# A nanobody on a methionine- and isoleucine-rich helix: a worked example in interface design

The surface to be covered is a stretch of helix and a neighboring strand on a DUF2073 domain-containing protein from Archaea. The helix offers greasy side chains flanked by acidic ones, and the strand adds another greasy side chain and some exposed backbone. The binder is a nanobody, a single antibody domain that reaches its target mainly through three loops, CDR1, CDR2 and CDR3. Everything said here about structure or binding is inferred from predicted models; nobody has measured any of it.

Target sequence: MEIKMNVISEDKINSMSSTEKLRFILDGVKSGDIVVLEGGLTSEEQMKLIELTMTEVDDDFSGIEMSGYPSKKGFLNIRKKTRLTVVGPAKVMHTTKKDKDLISAIISAI

Starting binder sequence: DVQLQASGGGSVQAGGSLRLSCVASQNTDVLNQAGWYRQVPGSQRERVALIYNENIKYAGSVEGRFTISRDNAKNSIYLQMNNLKPEDSAVYYCRALSDDSYWGQGTQVTVSS

Backbone model:
């Protein structure tokens, strides 16, 4: 079984309302995809995504795994790296490491 | 099913602290996905703090002042509220995130200026 990964640009993310953004992410993950966002979700958006996830859990969807870098600004507020957020099905994606420089996850098609 | 009971509210002056408790009726894993919410009359409920497995998320307005914690031995979660402000006045609720639409009774927090 192949697992598709969708990487969505920051410009596309910024063109969506919060509701549209969260629906896009959750629909992708419910289809079995890994969704990678160029850019983060606000704290409010992350909480809303968690709530939506829990209302949509069923026999075919067991929830999400979400990983992202901490927010980072360089010395003198110079940004050097694009923030990413990675969201996938909890059954197939398991984050093994995340810190300021690295996110690692195992992806297993069971 | 499992019911959550919130308690610990009260009146306090601005800058004060309160600790809210939320106790599950049964010894279950429901507290692994649970949260605190609050509501001022005439407004929608707002999210305050959520636990999703090992992840904790806060509303921006309370981050750094409020701390959610879990004690599985007591089937409880807590909300430690420090440096309280009048805008924190509300009825506070706890809820399991799974599929439970039960809000239960809340606990009133009143912060006077």
């Amino acid at each position: 079984m192949e697992i598709k990964m969708n990487v969505i640009s920051e410009d596309k993310i910024n063109s969506m309302s919060s509701t549209e953004k969260l629906r896009f992410i959750l629909d992708g993950v419910k289809s079995g995809d890994i969704v990678v966002l160029e850019g983060g979700l606000t704290s409010e958006e992350q909480m809303k995504l968690i709530e939506l996830t829990m209302t949509e859990v069923d026999d075919d969807f067991s929830g999400i795994e979400m990983s992202g870098y901490p927010s980072k600004k360089g010395f003198l507020n110079i940004r050097k790296k694009t923030r990413l957020t990675v969201v996938g099905p909890a059954k197939v994606m398991h984050t093994t490491k995340k810190d300021k420089d690295l996110i690692s996850a195992i992806i297993s098609a069971i | 099913d499992v019911q959550l009971q919130a308690s610990g509210g009260g009146s306090v002056q601005a800058g004060g602290s309160l600790r809210l408790s939320c106790v599950a009726s049964q010894n279950t894993d429901v507290l692994n996905q649970a949260g605190w919410y609050r509501q001022v009359p005439g407004s929608q409920r707002e999210r305050v703090a959520l636990i999703y497995n090992e992840n904790i998320k806060y509303a921006g307005s309370v981050e750094g002042r409020f701390t959610i914690s879990r004690d599985n031995a007591k089937n409880s979660i807590y909300l430690q509220m420090n440096n309280l402000k009048p805008e924190d006045s509300a009825v506070y609720y706890c809820r399991a995130l799974s599929d439970d639409s039960y809000w239960g009774q809340g606990t009133q927090v009143t912060v006077s200026s």

Residues are numbered sequentially along each chain as shown, not by an antibody numbering scheme.

In the starting model, the greasy center of the site is M47, I50 and M54 on the target's helix, with I64 on the strand. From the binder's CDR2, L50 rests against M47 and I50, while Y52 touches I50, M54 and I64 and also hydrogen-bonds to the backbone of I64. Q33 in CDR1 and L97 in CDR3 both meet M54. Around this center sit polar contacts. Binder R47 forms salt bridges with target E44 and E51, binder R95 pairs with E51, Y37 hydrogen-bonds to E51, and K57 hydrogen-bonds to Q46 while lying against Q46 and M47.

Each round below changes one or two binder residues in the best design so far, called the reference. The first reference is the starting design.

## Round 1: Y58F and L97Y

This round makes two mutations, Y to F at position 58 in CDR2 and L to Y at position 97 in CDR3. The double variant is predicted to show much weaker binding than the reference, which stays in place. In the reference, Y58 only grazes target S43 and M47, whereas L97 sits directly against M54. The model of the variant is too uncertain for its new contacts to be read. One possible reason is size, since a tyrosine is much bulkier than the leucine that met M54, but the two mutations cannot be separated.

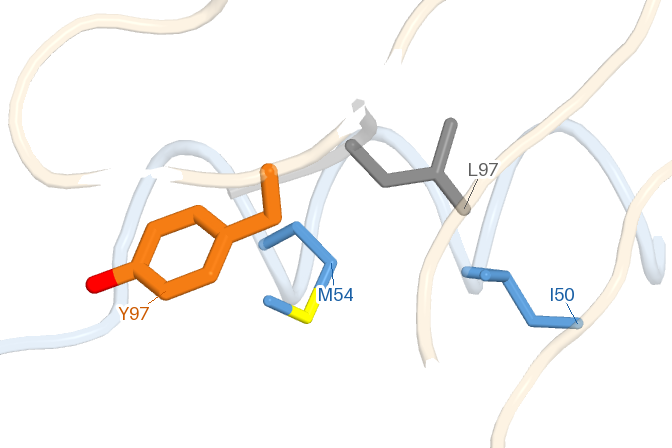
L97Y near target residues I50 and M54, with the old side chain in gray, the new one in orange and the target's residues in blue; the variant is laid onto the earlier design's pose. These views use one predicted model apiece and draw its polar contacts as dashes; the discussion ignores those that don't recur across predictions.

## Round 2: N55Y and L97D

Here N becomes Y at position 55 in CDR2, and L becomes D at position 97. The double mutant is expected to bind the target far less avidly than the reference, so the starting design is kept. N55 begins with only a glancing contact to target K98, and L97 again supplies the contact to M54. No reliable placement emerges for either new side chain. A negative charge is a plausible misfit beside a greasy methionine, although N55Y may share the blame.

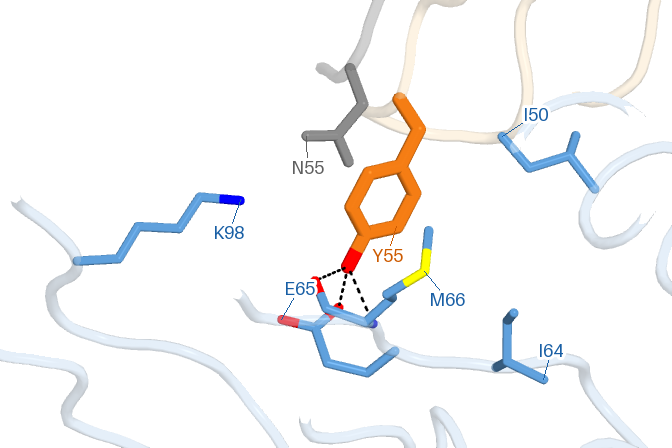
N55Y near target residues I50, I64, E65, M66 and K98.

## Round 3: L97Y and S98D

Change: L to Y at position 97 and S to D at position 98, neighbors in CDR3. Expected effect on the binder's hold on the target: much looser. The reference is unchanged. Before the mutations, L97 rests on M54 and S98 lightly brushes the same methionine. Afterward the predicted interface is too poorly defined to say what either residue touches. Putting a bulkier ring and a new charge beside M54 may disturb a greasy contact, but which mutation matters more is unknown.

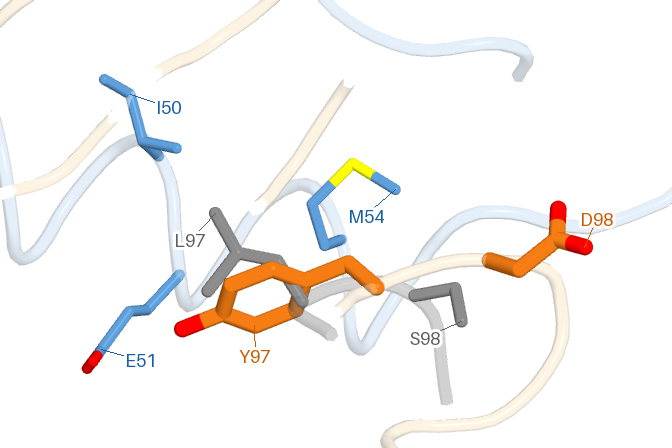
L97Y and S98D near target residues I50, E51 and M54, laid onto the earlier design's pose.

## Round 4: Q33P

A single mutation replaces Q with P at position 33 in CDR1. The variant is predicted to show weaker binding than the reference, and the starting design carries on. Q33 lies against target M54, where the carbon-rich part of a glutamine can make a modest contact. With proline the computed pose is not trustworthy, so there is no new contact to compare with the old one. The cause stays open, and the result speaks only for proline in this particular sequence.

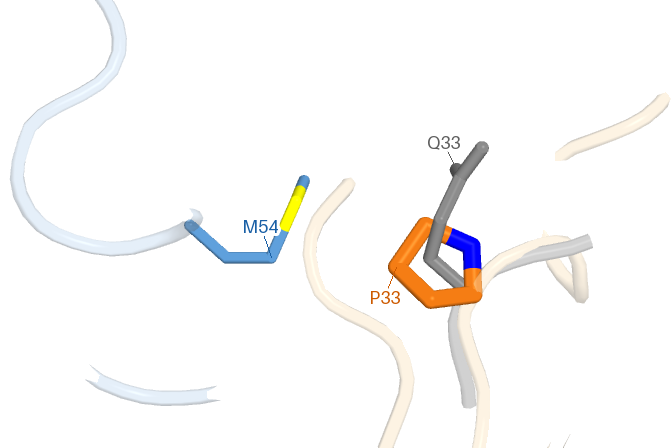
Q33P near target residue M54, laid onto the earlier design's pose.

## Round 5: L50V and L97F

L changes to V at position 50 in CDR2, and L to F at position 97 in CDR3. The double mutant is expected to bind the target much less avidly than the reference, which remains the starting design. Both leucines begin in greasy contacts, L50 with M47 and I50, L97 with M54. The variant's interface cannot be read with confidence. All the side chains involved are nonpolar, so greasiness alone does not seem to be enough. Size may matter, as valine is smaller than leucine and phenylalanine larger.

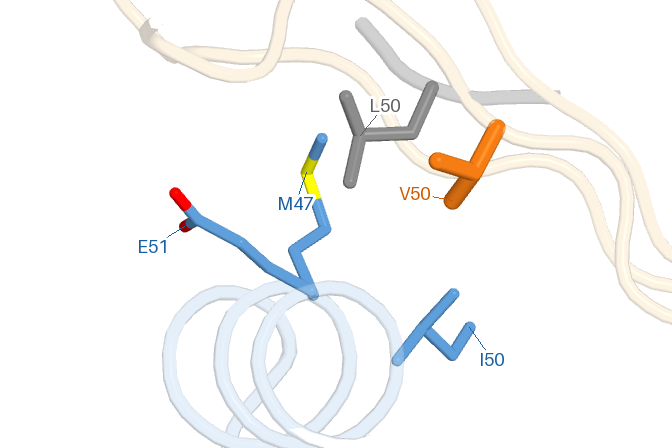
L50V near target residues M47, I50 and E51.

## Round 6: L50F and Y58F

Change: L to F at position 50 and Y to F at position 58, both in CDR2. Expected effect on the binder's hold on the target: much looser. The reference does not move. L50 is the residue resting on M47 and I50, while Y58 is at the edge, just reaching S43 and M47. Once more the model gives no dependable contacts for the new side chains. A phenylalanine may be too large for the place leucine occupies, but the loss of the Y58 hydroxyl is an alternative that this pair cannot rule out.

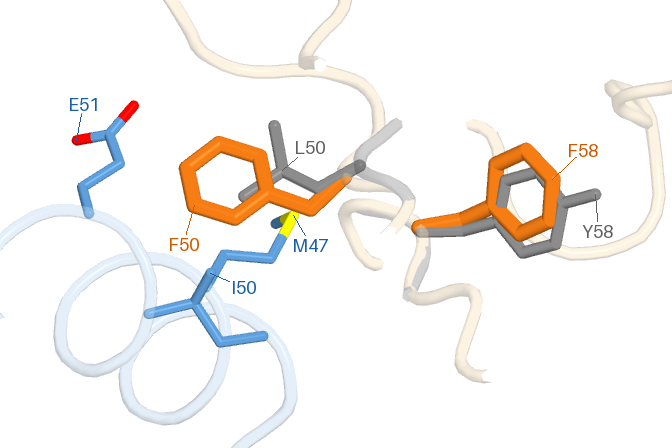
L50F and Y58F near target residues M47, I50 and E51, laid onto the earlier design's pose.

## Round 7: S98Y

The only mutation is S to Y at position 98 in CDR3. The variant is predicted to show binding on par with the reference, and the starting design is retained. S98 makes a marginal contact with target M54, and the tyrosine does no more than that despite its size. Elsewhere, binder K57 loses its contact with M47 and comes near target K98, which carries the same positive charge. The near-unchanged contact at position 98 is in keeping with a level result.

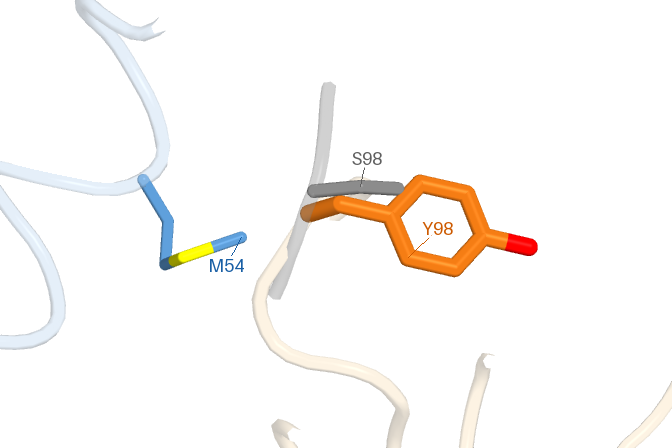
S98Y near target residue M54.

## Round 8: Q33Y

Q becomes Y at position 33 in CDR1, with nothing else altered. The mutant is expected to bind the target more avidly than the reference, so it becomes the new reference. Both the old glutamine and the new tyrosine lie against M54. The likely gain is that an aromatic ring offers a methionine more nonpolar surface than an amide side chain does. This comes with one apparent drawback, as binder K57 now sits close to target K98, like charge near like charge.

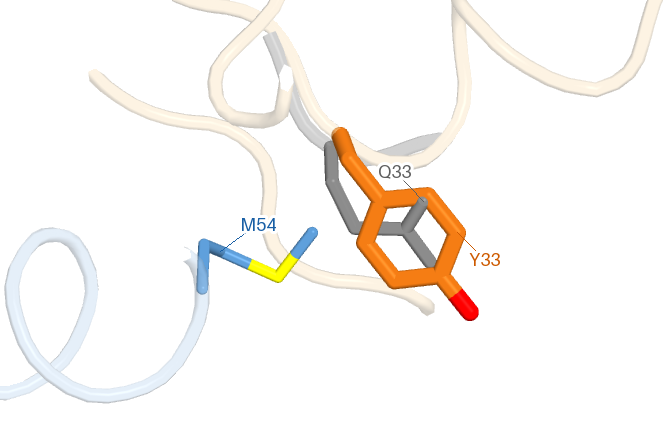
Q33Y near target residue M54.

## Round 9: L31F and Y33I

Change: L to F at position 31 and Y to I at position 33, both in CDR1. Expected effect on the binder's hold on the target: looser. The Q33Y design remains the reference. Position 31 has no lasting contact with the target before or after. At position 33, tyrosine touches M54, while isoleucine touches both I50 and M54. That looks like a gain, so the contacts listed do not explain the result. The binder as a whole is also placed differently on the target, which makes a residue-by-residue comparison unsafe.

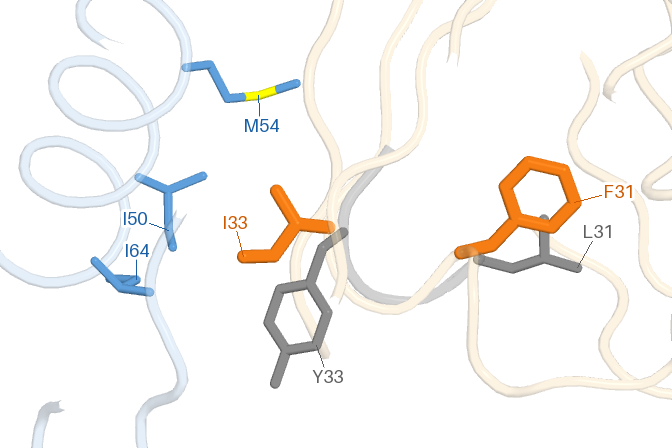
Y33I and L31F near target residues I50, M54 and I64, with the old binder laid onto the new pose.

## Round 10: Y33P and K57Y

Two loops change together, with Y to P at position 33 in CDR1 and K to Y at position 57 in CDR2. The double variant is predicted to show stronger binding than the reference, and it takes over that role. P33 now meets I50 as well as M54. K57 had a hydrogen bond to Q46 and an awkward closeness to K98; Y57 instead lies against Q46, M47, I50 and M66. Binder R95 loses its salt bridge with E51, and L97 comes to rest on E51. Swapping a charge for an aromatic ring plausibly suits this greasy area, but the pair does not show how much each mutation contributes. Proline replacing glutamine was predicted to hurt in the starting sequence, so its value appears to depend on context.

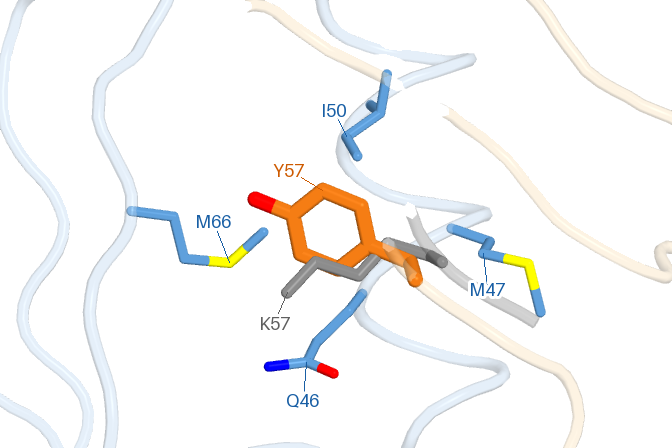
K57Y near target residues Q46, M47, I50 and M66.

## Round 11: Y52W

One mutation exchanges Y for W at position 52 in CDR2. The mutant is expected to bind the target less avidly than the reference, which is kept. Y52 touches I50 and M54 and hydrogen-bonds through its side chain to the backbone of I64. W52 touches I50 and I64, but the hydrogen bond and the M54 contact are gone. A new salt bridge between binder E63 and target K80 does not appear to make up for this. The lost hydrogen bond is a reasonable explanation, since a larger aromatic surface alone is not predicted to help.

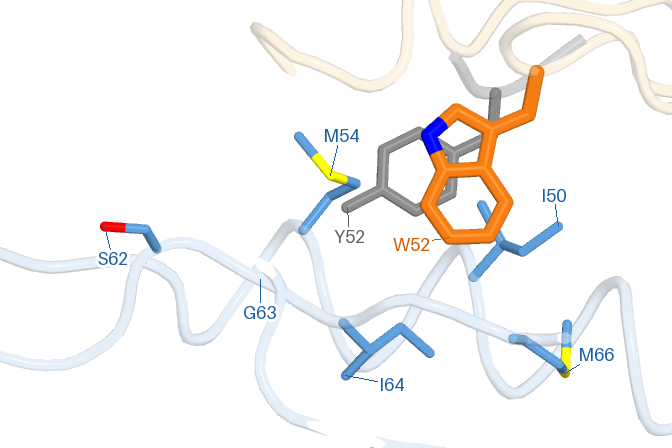
Y52W near target residues I50, M54, S62, G63, I64 and M66.

## Round 12: P33T

Change: P to T at position 33 in CDR1. Expected effect on the binder's hold on the target: neither tighter nor looser. The reference stays with proline. P33 touches I50 and M54, whereas T33 keeps only M54. A hydrogen bond from binder N55 to target K98 also disappears. On contacts alone one might expect a loss, so the level forecast is not explained by them. It does suggest that position 33 tolerates a small, uncharged side chain when Y57 is present.

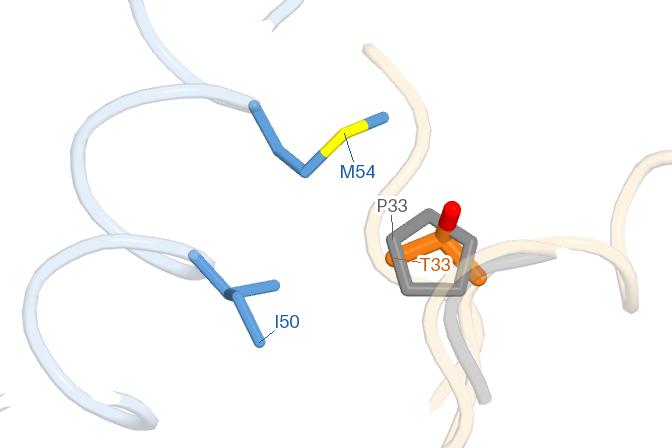
P33T near target residues I50 and M54.

## Round 13: L31F and D100G

L changes to F at position 31 in CDR1, and D to G at position 100 in CDR3. The double variant is predicted to show stronger binding than the reference, and it becomes the new one. Neither position has a steady contact with the target, before or after. What changes is nearby, where binder R95 regains its salt bridge with E51 and L97 gives up its contact with that residue. Removing a negative charge from CDR3 could leave R95 freer to pair with E51, but that is only an inference, and L31F may contribute too.

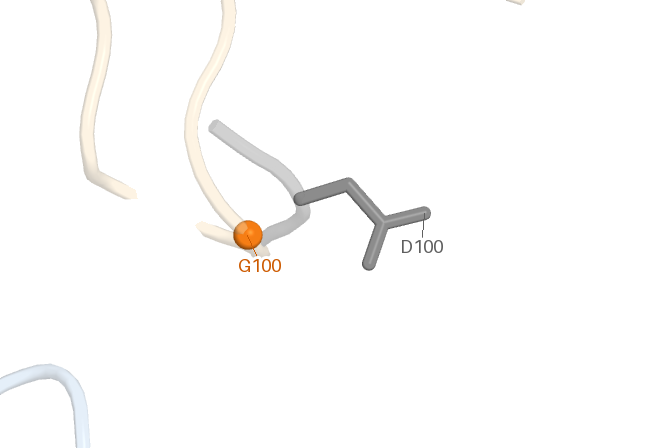
D100G in the binder's CDR3, with no target residue close enough to be drawn.

## Round 14: Y52K and N55H

Two CDR2 residues change, Y to K at position 52 and N to H at position 55. The double mutant is expected to bind the target less avidly than the reference, which holds its place. In this reference, Y52 touches I50 and I64 and hydrogen-bonds to the backbone of I64, while N55 hydrogen-bonds to K98. K52 keeps the hydrogen bond and the I50 contact but loses I64. H55 keeps its hydrogen bond and adds a contact with K98. The likeliest weakness is a charged, flexible lysine where an aromatic ring had faced greasy residues.

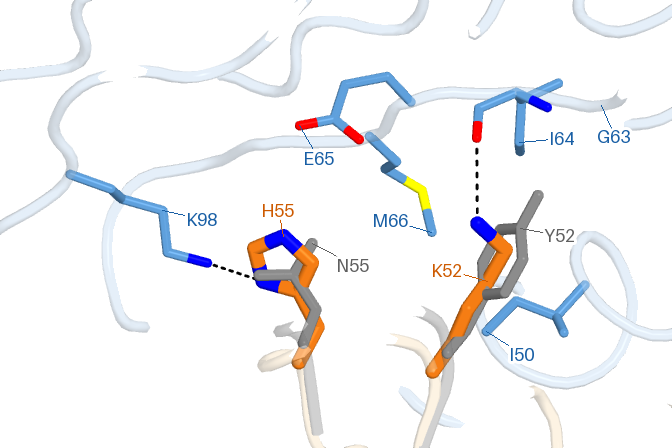
Y52K and N55H near target residues I50, G63, I64, E65, M66 and K98.

## Round 15: P33S and Y52M

Change: P to S at position 33 and Y to M at position 52. Expected effect on the binder's hold on the target: much looser. The reference is retained. S33 keeps M54 but not I50. M52 touches I50 and M54, yet loses both I64 and the hydrogen bond to its backbone. Binder N55 also lets go of K98, and Y57 no longer rests on Q46, while L97 picks up M54. Methionine is greasy but cannot replace tyrosine's side-chain hydrogen bond, which probably accounts for part of the loss.

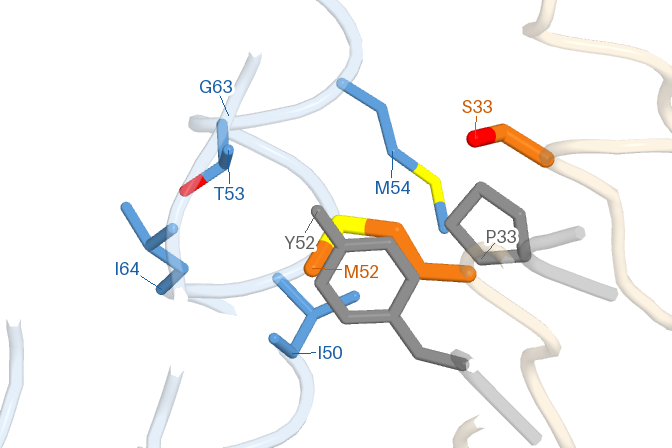
Y52M and P33S near target residues I50, T53, M54, G63 and I64.

## Round 16: Y57K and S98Y

Y becomes K at position 57 in CDR2, and S becomes Y at position 98 in CDR3. The double variant is predicted to show much weaker binding than the reference, which is unchanged. Y57 had covered Q46, M47, I50 and M66. K57 touches only M47 and E51, though it gains a salt bridge with E51. Y98 has no lasting contact, where S98 had a faint one with M54. The whole pose also differs. A plausible reading is that one new charge pair does not repay the lost aromatic coverage.

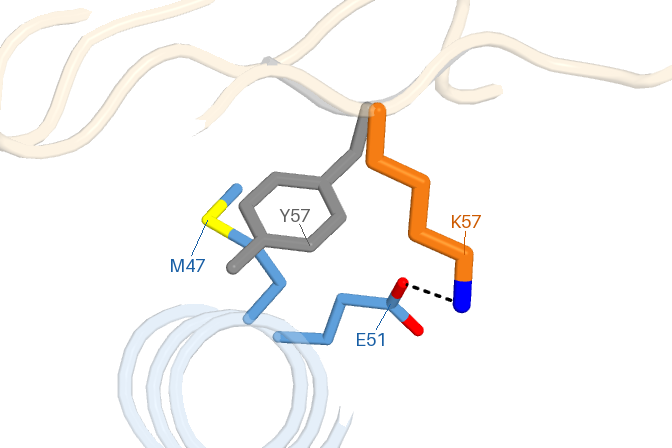
Y57K near target residues M47 and E51, with the old binder laid onto the new pose.

## Round 17: P33R and L97Y

The mutations are P to R at position 33 and L to Y at position 97. The double mutant is expected to bind the target far less avidly than the reference, which stays. R33 touches M54 and V57 and hydrogen-bonds to the backbone of M54, but gives up I50. Y97 lies against M54 and T55, where L97 had only skimmed E51 and M54. Meanwhile Y52 shifts its contacts from I64 toward T53 and M54, N55 loses K98, and Y57 loses Q46. Two bulkier side chains may be pushing CDR2 off its preferred contacts.

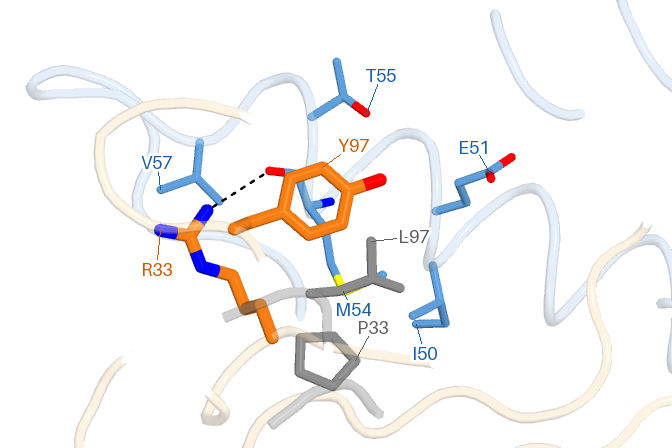
P33R and L97Y near target residues I50, E51, M54, T55 and V57.

## Round 18: Y52F and L97V

Change: Y to F at position 52 and L to V at position 97. Expected effect on the binder's hold on the target: much looser. The reference stands. F52 keeps I50 and I64 and adds M66, but without a hydroxyl it loses the hydrogen bond to the backbone of I64. V97 touches M54 and V57. The pose shifts, and two more hydrogen bonds vanish, N55 to K98 and the one from the backbone of binder Y58 to S43. The missing hydroxyl at position 52 is a likely contributor, although L97V is not excluded.

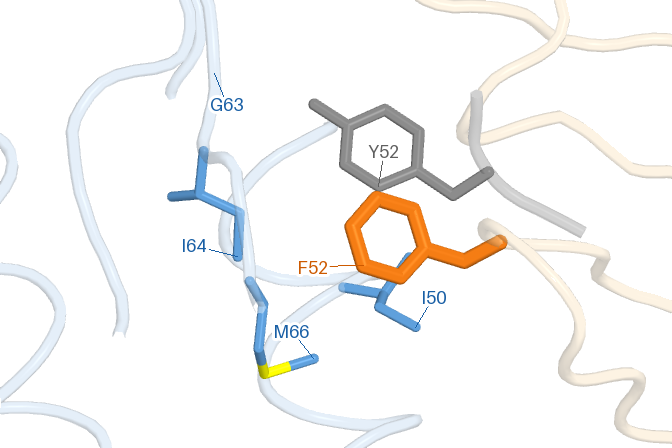
Y52F near target residues I50, G63, I64 and M66.

## Round 19: N53K and Y57S

Both mutations are in CDR2, N to K at position 53 and Y to S at position 57. The double variant is predicted to show weaker binding than the reference, which again remains. N53 had only slight contact with I64 and E65; K53 forms a salt bridge with E65 and hydrogen-bonds to the backbone of M66, but also lies near the like-charged K98. S57 keeps M47 and loses Q46, I50 and M66. The pose is different as well. The small, polar serine probably leaves too much greasy surface uncovered.

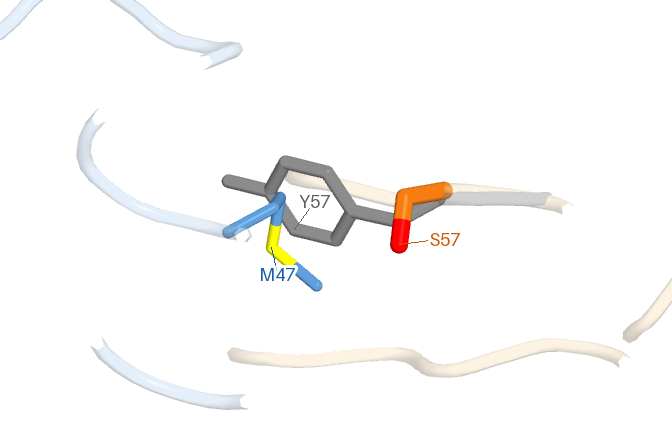
Y57S near target residue M47, with the old binder laid onto the new pose.

## The design that remains

The best design is the reference set in round 13. It differs from the start by Q33P, K57Y, L31F and D100G, and it is predicted to bind much more strongly than the starting design. Its modelled interface carries only moderate confidence.

Final binder sequence: DVQLQASGGGSVQAGGSLRLSCVASQNTDVFNPAGWYRQVPGSQRERVALIYNENIYYAGSVEGRFTISRDNAKNSIYLQMNNLKPEDSAVYYCRALSDGSYWGQGTQVTVSS

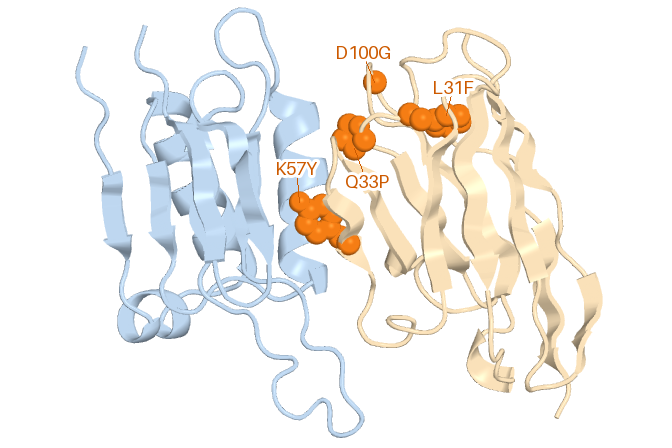
The whole final complex, with the target in pale blue, the binder in pale orange and the side chains that differ from the start as orange spheres.

## What this target wants from a binder

The predictions favor a CDR2 that covers the greasy helix and strand while keeping a few well-placed polar contacts. Position 52 gives the clearest lesson. Tyrosine touches I50 and I64 and hydrogen-bonds to the backbone of I64. Tryptophan, tested alone, is predicted to be worse, and so are lysine, methionine and phenylalanine, each tested with a partner. Keeping both the ring and the hydroxyl is the safer choice.

At position 57, tyrosine spreads over Q46, M47, I50 and M66. Returning to lysine or shrinking to serine goes with a predicted loss of affinity, though always alongside another mutation. Leucine at position 50 faces M47 and I50, and neither valine nor phenylalanine fares well in its pairing. Leucine at position 97 is likewise best left alone, as every pair that replaces it is forecast to do much worse, whether the newcomer is tyrosine, aspartate, phenylalanine or valine.

Position 33 depends on its surroundings. In the predictions, tyrosine beats glutamine in the starting sequence, where proline does not, yet proline belongs to the better design once Y57 is present, and threonine then does equally well. Arginine and serine appear only in poor pairs, so they are doubtful rather than excluded.

Around the edge, binder R47 and R95 answer the acidic E44 and E51, Y37 hydrogen-bonds to E51, N55 to K98, and E63 pairs with K80. Of these, only N55 was varied, and never alone, so keeping the others rests on their modelled contacts. Y58 is also best kept, since both pairs containing Y58F do poorly. Position 98 tolerates tyrosine in the starting design but gains nothing from it.

What to avoid, on these predictions, is trading aromatic or well-fitted greasy contacts in the center for a new charge, even one that finds a partner. Positions without target contact still deserve attention, because L31F and D100G together accompany a predicted gain that no direct contact explains.